Q: How does a nanobody grip a site that mixes greasy and charged side chains? On this SocA family protein from Weeksellaceae, helices carry aromatic and aliphatic residues among lysines and glutamates, beside a polar loop.

The target is: MTKQEQIDKLGNTIIYLADRMENLSKTKLLKLIYLLDEYAVKKFGIPFFGFNYEVWRLGPVCQEVFAELNAEEEELTFLDRFITLDRQDNTTYIKSKGEFNDDEFSTNDLKLLEEVTASFKNATANQLIDITHQKGSLWYNVALKNDLLEPFDKKFKNTSNHEIQFEELIKQDQVKANLYHDYKEFTTFTKAF

The starting nanobody is: QVQLVETGGGLVQPGGSLRLSCAASGFNFGLTNMGWARQVPGKGLEWVSYIYPLGFAYYQDSVKGRFTISRDNAKSTVYLQMNSLKPEDTAVYYCATSNSYTWDIDDFDSWGQGTQVTVSS

A model of the two together, with the target as the first chain:
């Protein structure tokens, strides 16, 4: 998947979510983006976007998407043609700028996007954070291994550079492990993000 | 108050089928991992199957291909379809909640009362 294809898929995913979810906050969106990648690997052995995620206090975060949505005096750059930001006092909300285009989506992608949307339509950002924090989850295991649980709990630390490794989800499934390995080899050659 | 009520147990011949239901209340069912466990005579308590909110399902090896877990979030109900039943499937079957990402019987929070399944000729 090229960088432009990855951006188009992300932008249209956000349009889809924003049109079907009331009050889609920045934090909720960041968790949904992560969950789409996690669930795609778990279900198919191939990620939805293929982003890298760091272990932060409020759950896994793709740094590039966070930076786009959180710049202080910003105009959007790579998401500008897909969304606008509605900045309230304490919360940024995501509004769609156009209509959903499915050119970058497989049938499996569309089914997963529909399922995630229906399941989490009314979930709060905190409820999604709690899901990513579950004991035995990828976030939890990385945070535990790297002594991040206490600093995060006491709010001494908000971020880290420790990354989620999706292959841990599928290491016991030889077919999916091979698919994921082939995906990673391909993206290394194409160098999308 | 968390409440879990299993139904659908009974006596069935080998090769037969049963469908267990678990009606749930008192918690956010749509965001909660759910599972089935069984108390097999002489073997203790063991997990059978579990299901995430989105419906990803996992099974103990001995039941894989024969049992199917499903959920209906609108009805706050989880099901276990048991096909090709064998005498070794005879057990008390329990519905349970979990807030663990991986299924571990020690991590279950709440349990139903259980329903007896007996597979005998």
């Amino acid at each position: 998947m090229t960088k432009q294809e990855q951006i188009d898929k992300l932008g249209n995913t956000i349009i889809y979510l924003a049109d079907r979810m009331e009050n889609l906050s920045k934090t909720k969106l960041l968790k949904l983006i992560y969950l789409l990648d996690e669930y795609a690997v778990k279900k198919f052995g191939i990620p939805f976007f293929g982003f890298n995620y760091e272990v932060w206090r409020l759950g896994p975060v793709c740094q590039e998407v966070f930076a786009e949505l959180n710049a202080e005096e910003e105009e959007l750059t790579f998401l500008d043609r897909f969304i606008t930001l509605d900045r309230q006092d304490n919360t940024t909300y995501i509004k769609s700028k156009g209509e959903f285009n499915d050119d970058e989506f497989s049938t499996n992608d569309l089914k997963l996007l529909e399922e995630v949307t229906a399941s989490f339509k009314n979930a709060t950002a905190n409820q999604l954070i709690d899901i990513t924090h579950q004991k035995g989850s990828l976030w939890y295991n990385v945070a535990l291994k790297n002594d991040l649980l206490e600093p995060f709990d006491k709010k001494f630390k908000n971020t880290s550079n420790h990354e989620i490794q999706f292959e841990e989800l599928i290491k016991q499934d030889q077919v999916k492990a091979n698919l994921y390995h082939d995906y990673k080899e391909f993206t290394t050659f194409t160098k999308a993000f | 108050q968390v409440q879990l009520v299993e139904t659908g147990g009974g006596l069935v011949q080998p090769g037969g089928s049963l469908r267990l239901s678990c009606a749930a209340s008192g918690f956010n069912f749509g965001l909660t991992n759910m599972g089935w466990a069984r108390q097999v005579p002489g073997k203790g308590l063991e997990w059978v199957s579990y299901i995430y909110p989105l419906g990803f399902a996992y099974y103990q090896d001995s039941v894989k291909g024969r049992f199917t877990i499903s959920r209906d979030n609108a009805k706050s109900t989880v099901y276990l379809q048991m096909n090709s039943l064998k005498p070794e499937d005879t057990a008390v079957y329990y519905c349970a909640t979990s807030n663990s990402y991986t299924w571990d019987i020690d991590d279950f929070d709440s349990w139903g009362q259980g329903t007896q399944v007996t597979v005998s000729s």

A: It has to cover nonpolar surface while giving partners to the polar groups it takes out of water. The structures and binding effects here, however plausible, are computed and not measured. Numbering is sequential along each chain, with no antibody scheme. Each mutant is built on the reference, the best design so far.

Q: What do the binder mutations N28→T and S100→Y do?

A: The mutant ranks far worse than the start, with no reliable binding pose. In CDR1, N28 only grazes target Q127, while S100 in CDR3 hydrogen-bonds to the backbone of target K135. A tyrosine may not fit where serine does, but the two mutations aren't separated.

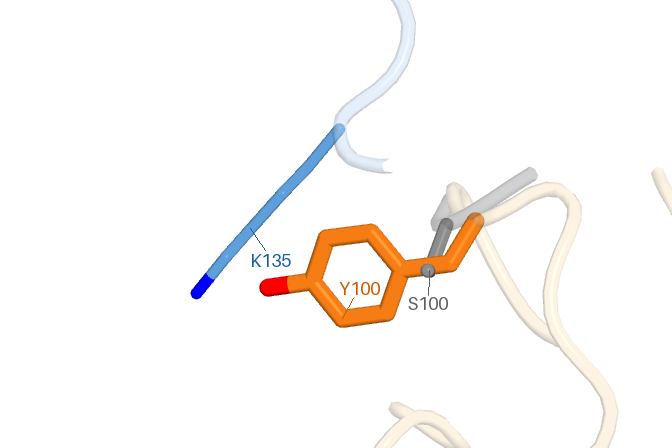
S100→Y beside target K135, with the old side chain gray, the new one orange and the target blue. Each close-up shows one of several predicted models, with close polar atoms joined by dashes; the text follows the consensus of the predictions, so the two can differ.

Q: And N33→I with Y101→W?

A: They are expected to reduce affinity sharply. N33 in CDR1 just brushes target Q134, but Y101 in CDR3 rests against target E38, G136, S137 and L169, hydrogen-bonds to K42 and pairs backbones with K135. The mutant can't be placed with confidence, perhaps because tryptophan is too bulky there.

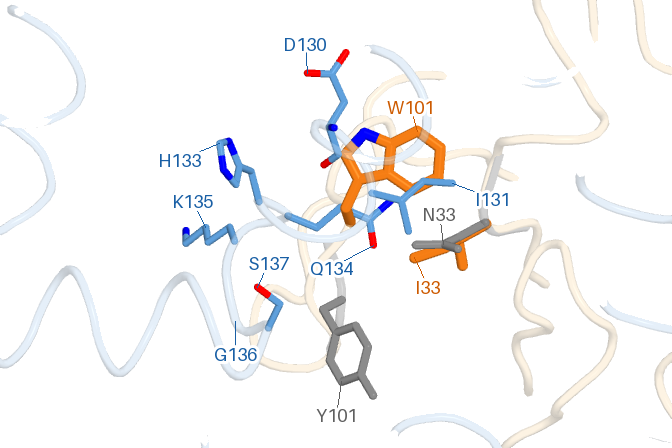
Y101→W and N33→I, laid onto the reference pose, near target I131, Q134, K135, G136 and S137.

Q: What about N28→P?

A: It comes out ahead in the prediction and becomes the reference. The faint contact with target Q127 goes and nothing steady replaces it, so contacts don't explain the gain. Proline may stiffen CDR1 in a useful shape.

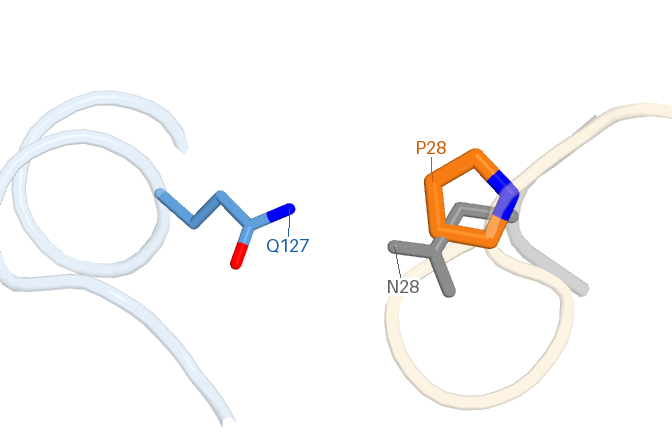
N28→P beside target Q127.

Q: How do L54→D and N99→K fare?

A: This mutant is predicted to bind far worse, and its pose is uncertain. L54 in CDR2 lies against target Y39, V116, S119 and F120, whereas N99 in CDR3 only skims target Q134 and K135. Burying aspartate's charge in that largely nonpolar patch is the likelier cost.

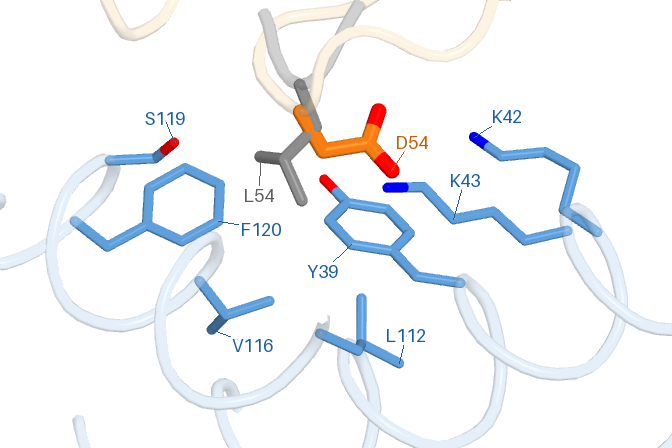
L54→D among target Y39, V116, S119 and F120.

Q: What happens with L31→M?

A: It falls far behind in the prediction, leaving no dependable pose. L31 in CDR1 nestles against target F120, A123 and Q127. Methionine is also hydrophobic, but longer and more flexible, which suggests that leucine's branched shape matters.

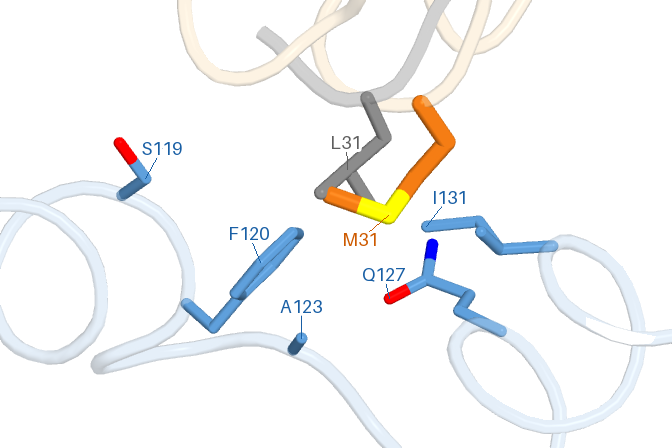
L31→M near target F120, A123 and Q127.

Q: And L31→Q together with Y52→E?

A: The pair ranks much worse. Q31 keeps target F120 and A123 but loses Q127. In CDR2, E52 forms a salt bridge with target K42, where tyrosine simply leans on it. Binder Y101 gives up target K42 and L169 for Q134, and binder T102 meets target K135. The salt bridge may not repay a polar amide beside F120, though either mutation could be responsible.

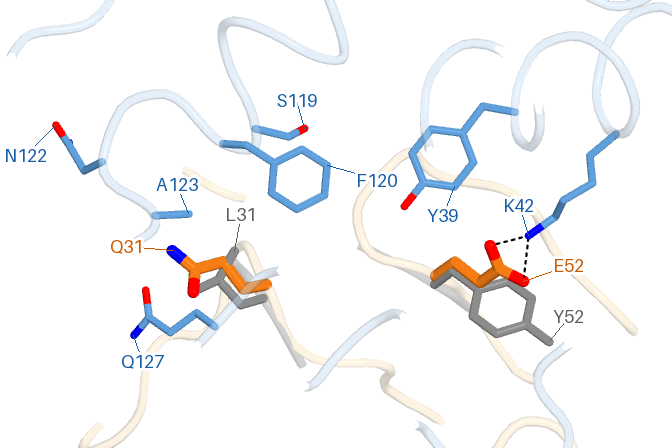
L31→Q and Y52→E with target K42, F120, A123 and Q127.

Q: What does L31→R do?

A: A large reduction in affinity is expected, and no convincing pose emerges. Arginine is probably too long and too charged for leucine's place against target F120, A123 and Q127.

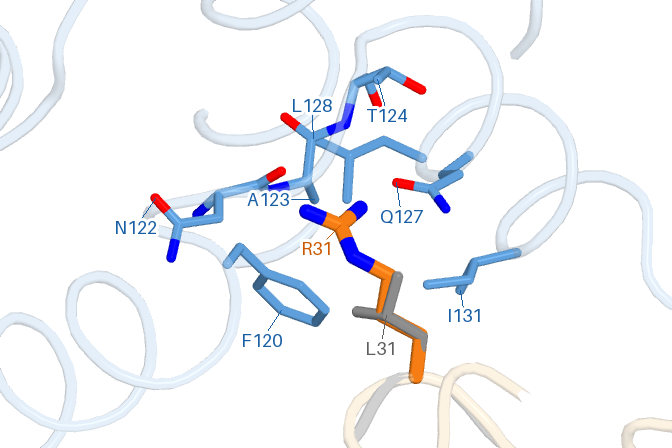
L31→R, laid onto the reference pose, near target F120, A123 and Q127.

Q: How about L31→V with N33→G?

A: Predicted binding is far worse, with no settled pose. Valine has less reach toward target F120, and glycine removes the hydrogen bond that N33 makes to target Q134 in this reference. Either loss could account for it.

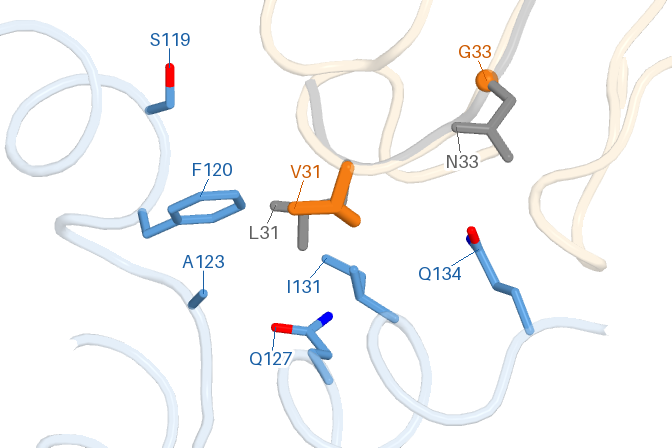
L31→V and N33→G, laid onto the reference pose, near target F120, Q127 and Q134.

Q: And Y101→F?

A: It ranks far worse and can't be positioned reliably. Phenylalanine keeps the ring that lies against target G136, S137 and L169, but lacks the hydroxyl for bonding to target K42. The hydroxyl seems to matter, whether through that bond or by suiting polar surroundings.

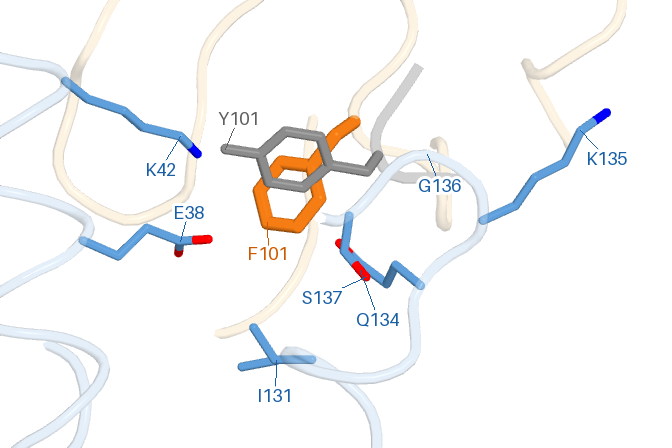
Y101→F with target E38, K42, K135, G136 and S137.

Q: What comes of Y101→E and D107→L?

A: They come out far behind in the prediction, without a trustworthy pose. Glutamate removes the ring from the target loop, and leucine can't make the salt bridge between D107 in CDR3 and target K135. Both are plausible costs.

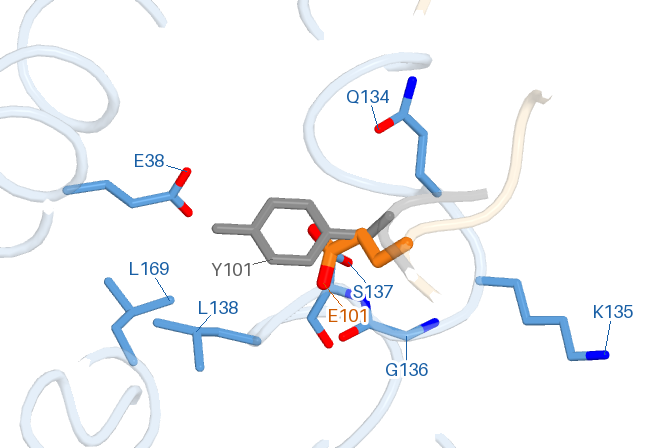
Y101→E, laid onto the reference pose, near target E38, K135, G136, S137 and L169.

Q: What about T102→D?

A: It is expected to reduce affinity, though less drastically. T102 in CDR3 sits against target G136, while aspartate only grazes K135 and G136. It apparently gives up a snug contact without earning a salt bridge to the lysine.

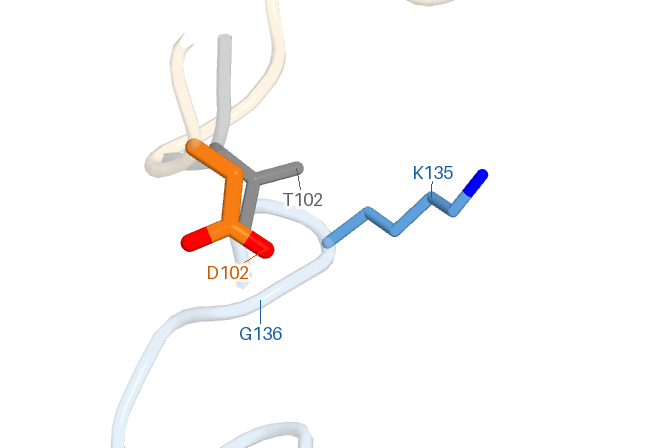
T102→D beside target K135 and G136.

Q: How do Y52→Q and W103→F compare with the reference?

A: The mutant is predicted to bind better, so both join N28→P in the reference. Q52 hydrogen-bonds to target K42 instead of just touching it, while neither residue at 103 in CDR3 holds a target contact. Binder S100 and T102 now lie against target K135, although S100 loses its backbone bond there. Binder Y101 trades target K42 and L169 for Q134, so its bond to K42 looks dispensable here. A neutral amide may suit the lysine, but neither mutation is isolated.

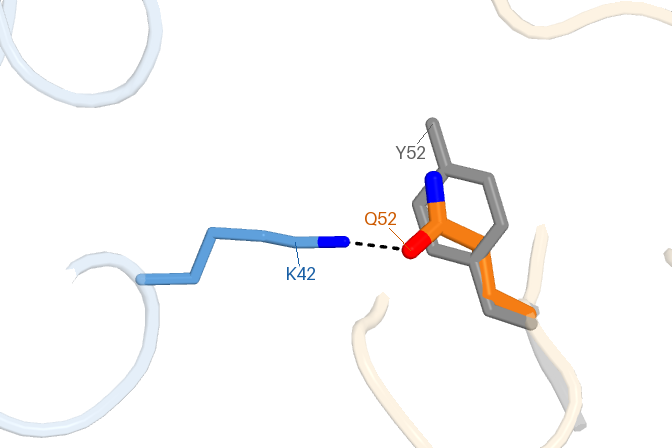
Y52→Q beside target K42.

Q: And G30→P with D106→E?

A: They rank better, and both are carried forward. P30 in CDR1 lightly touches target S119, where glycine has no lasting contact, and binder P53 now meets target F120. Position 106 in CDR3 has no stable partner on the target either way. Proline may steady its loop, though the credit can't be divided.

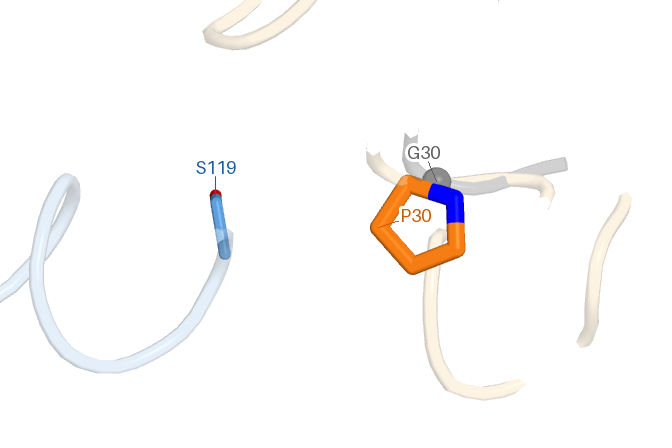
G30→P beside target S119.

Q: What about N99→K with F108→L?

A: This pair is expected to enhance affinity and enters the reference. K99 skims target Q134 and K135 as asparagine does, and neither residue at 108 in CDR3 engages the target steadily. Binder Y101 regains target K42 and L169 while leaving Q134, and binder T102 leaves target K135. The benefit may be indirect, through the shape of CDR3. That K99 is tolerated here also points to L54→D as the trouble in their earlier pairing.

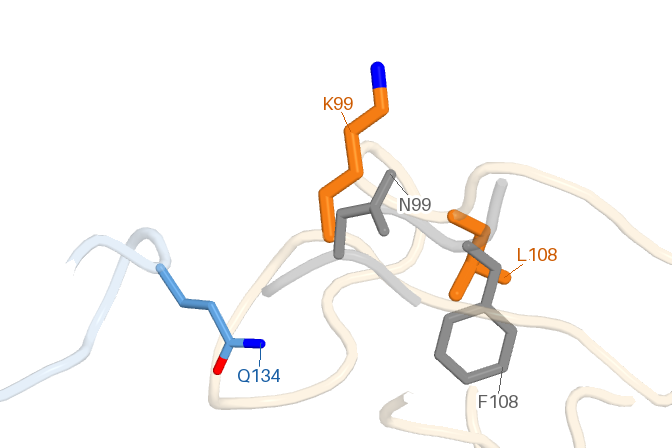
N99→K and F108→L with target Q134.

Q: What do L31→A and L54→D do?

A: The mutant ranks much worse, and its placement is unresolved. Alanine would cover less of target F120, A123 and Q127. Aspartate would bring charge against target Y39, V116 and F120, close to the like-charged E115. Both changes probably weaken the hydrophobic contact.

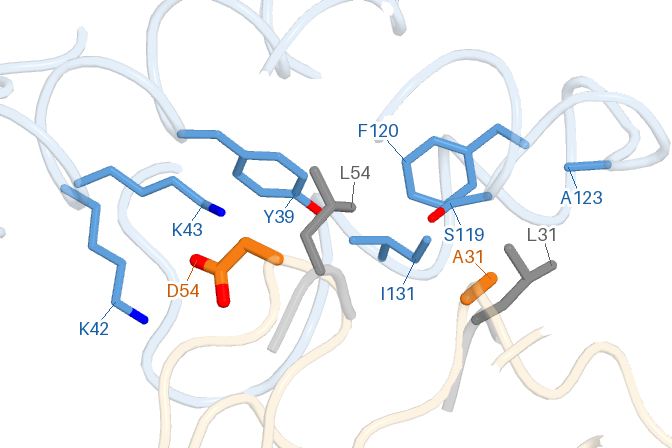
L54→D and L31→A near target Y39, S119, F120 and A123.

Q: And P53→I with Y58→D?

A: They come out behind in the prediction. In CDR2, I53 extends proline's contact with target F120 to Y39 and I131, while D58 loses tyrosine's light touch on target K42. Binder P30 settles onto target S119, binder Q52 bonds to target Y39, and the backbone of binder L54 bonds to target K43, which binder F56 releases. These added contacts don't explain the decline; losing proline's rigidity or the tyrosine ring might.

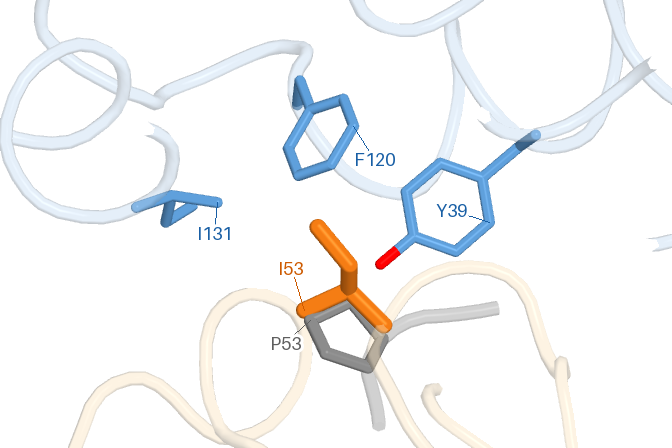
P53→I with target Y39, F120 and I131.

Q: How does L54→F fare?

A: It is predicted to bind far worse. Phenylalanine keeps target Y39, E115 and V116 and reaches L112, but both it and binder P53 lose target F120. The larger ring seems to push CDR2 out of register.

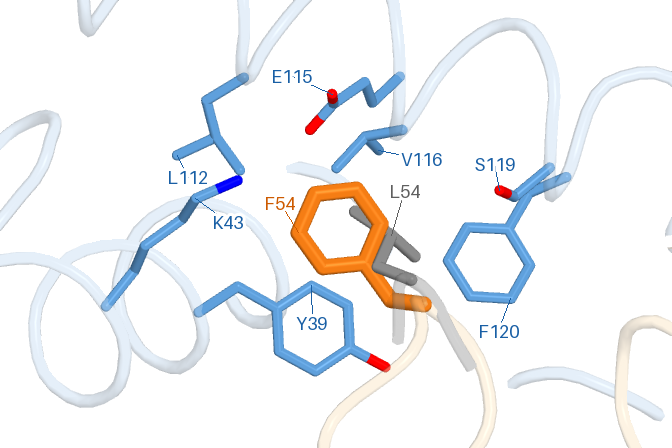
L54→F among target Y39, L112, E115, V116 and F120.

Q: Which design is best overall?

A: The one carrying N28→P, G30→P, Y52→Q, N99→K, W103→F, D106→E and F108→L. It ranks far better than the start, with a confidently predicted interface.

Its sequence is: QVQLVETGGGLVQPGGSLRLSCAASGFPFPLTNMGWARQVPGKGLEWVSYIQPLGFAYYQDSVKGRFTISRDNAKSTVYLQMNSLKPEDTAVYYCATSKSYTFDIEDLDSWGQGTQVTVSS

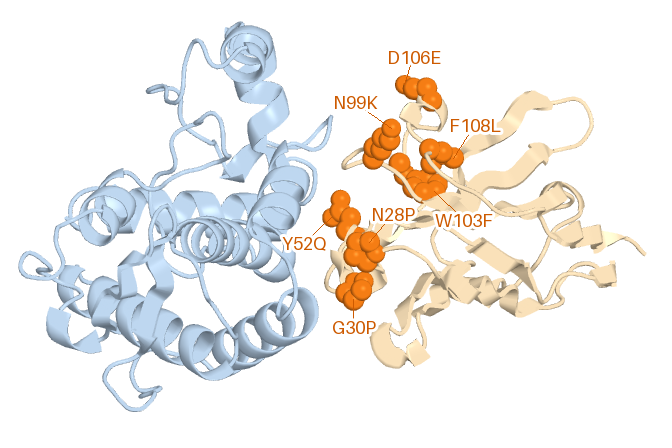
The final complex, with the target pale blue, the binder pale orange and side chains that differ from the start as orange spheres.

Q: So what does this target want from a binder?

A: On the helical patch around target Y39, V116 and F120, the predictions favor closely fitted hydrophobic residues: leucines at binder 31 and 54, supported by P53 and F56. At the target loop they favor tyrosine at binder 101, with its ring against G136 and S137 and its backbone paired with K135, flanked by small S100 and T102.

The favored design also gives polar groups partners: binder Q52 for target K42, binder N33 for target Q134 and binder D107 for target K135. Those positions change only in paired mutations, so their individual worth is less certain. Proline is favored at binder 28, and possibly at 30.

The predictions argue against reshaping or charging either leucine, removing the hydroxyl of Y101 or putting aspartate at 102. They favor keeping those anchors and adjusting the loops around them.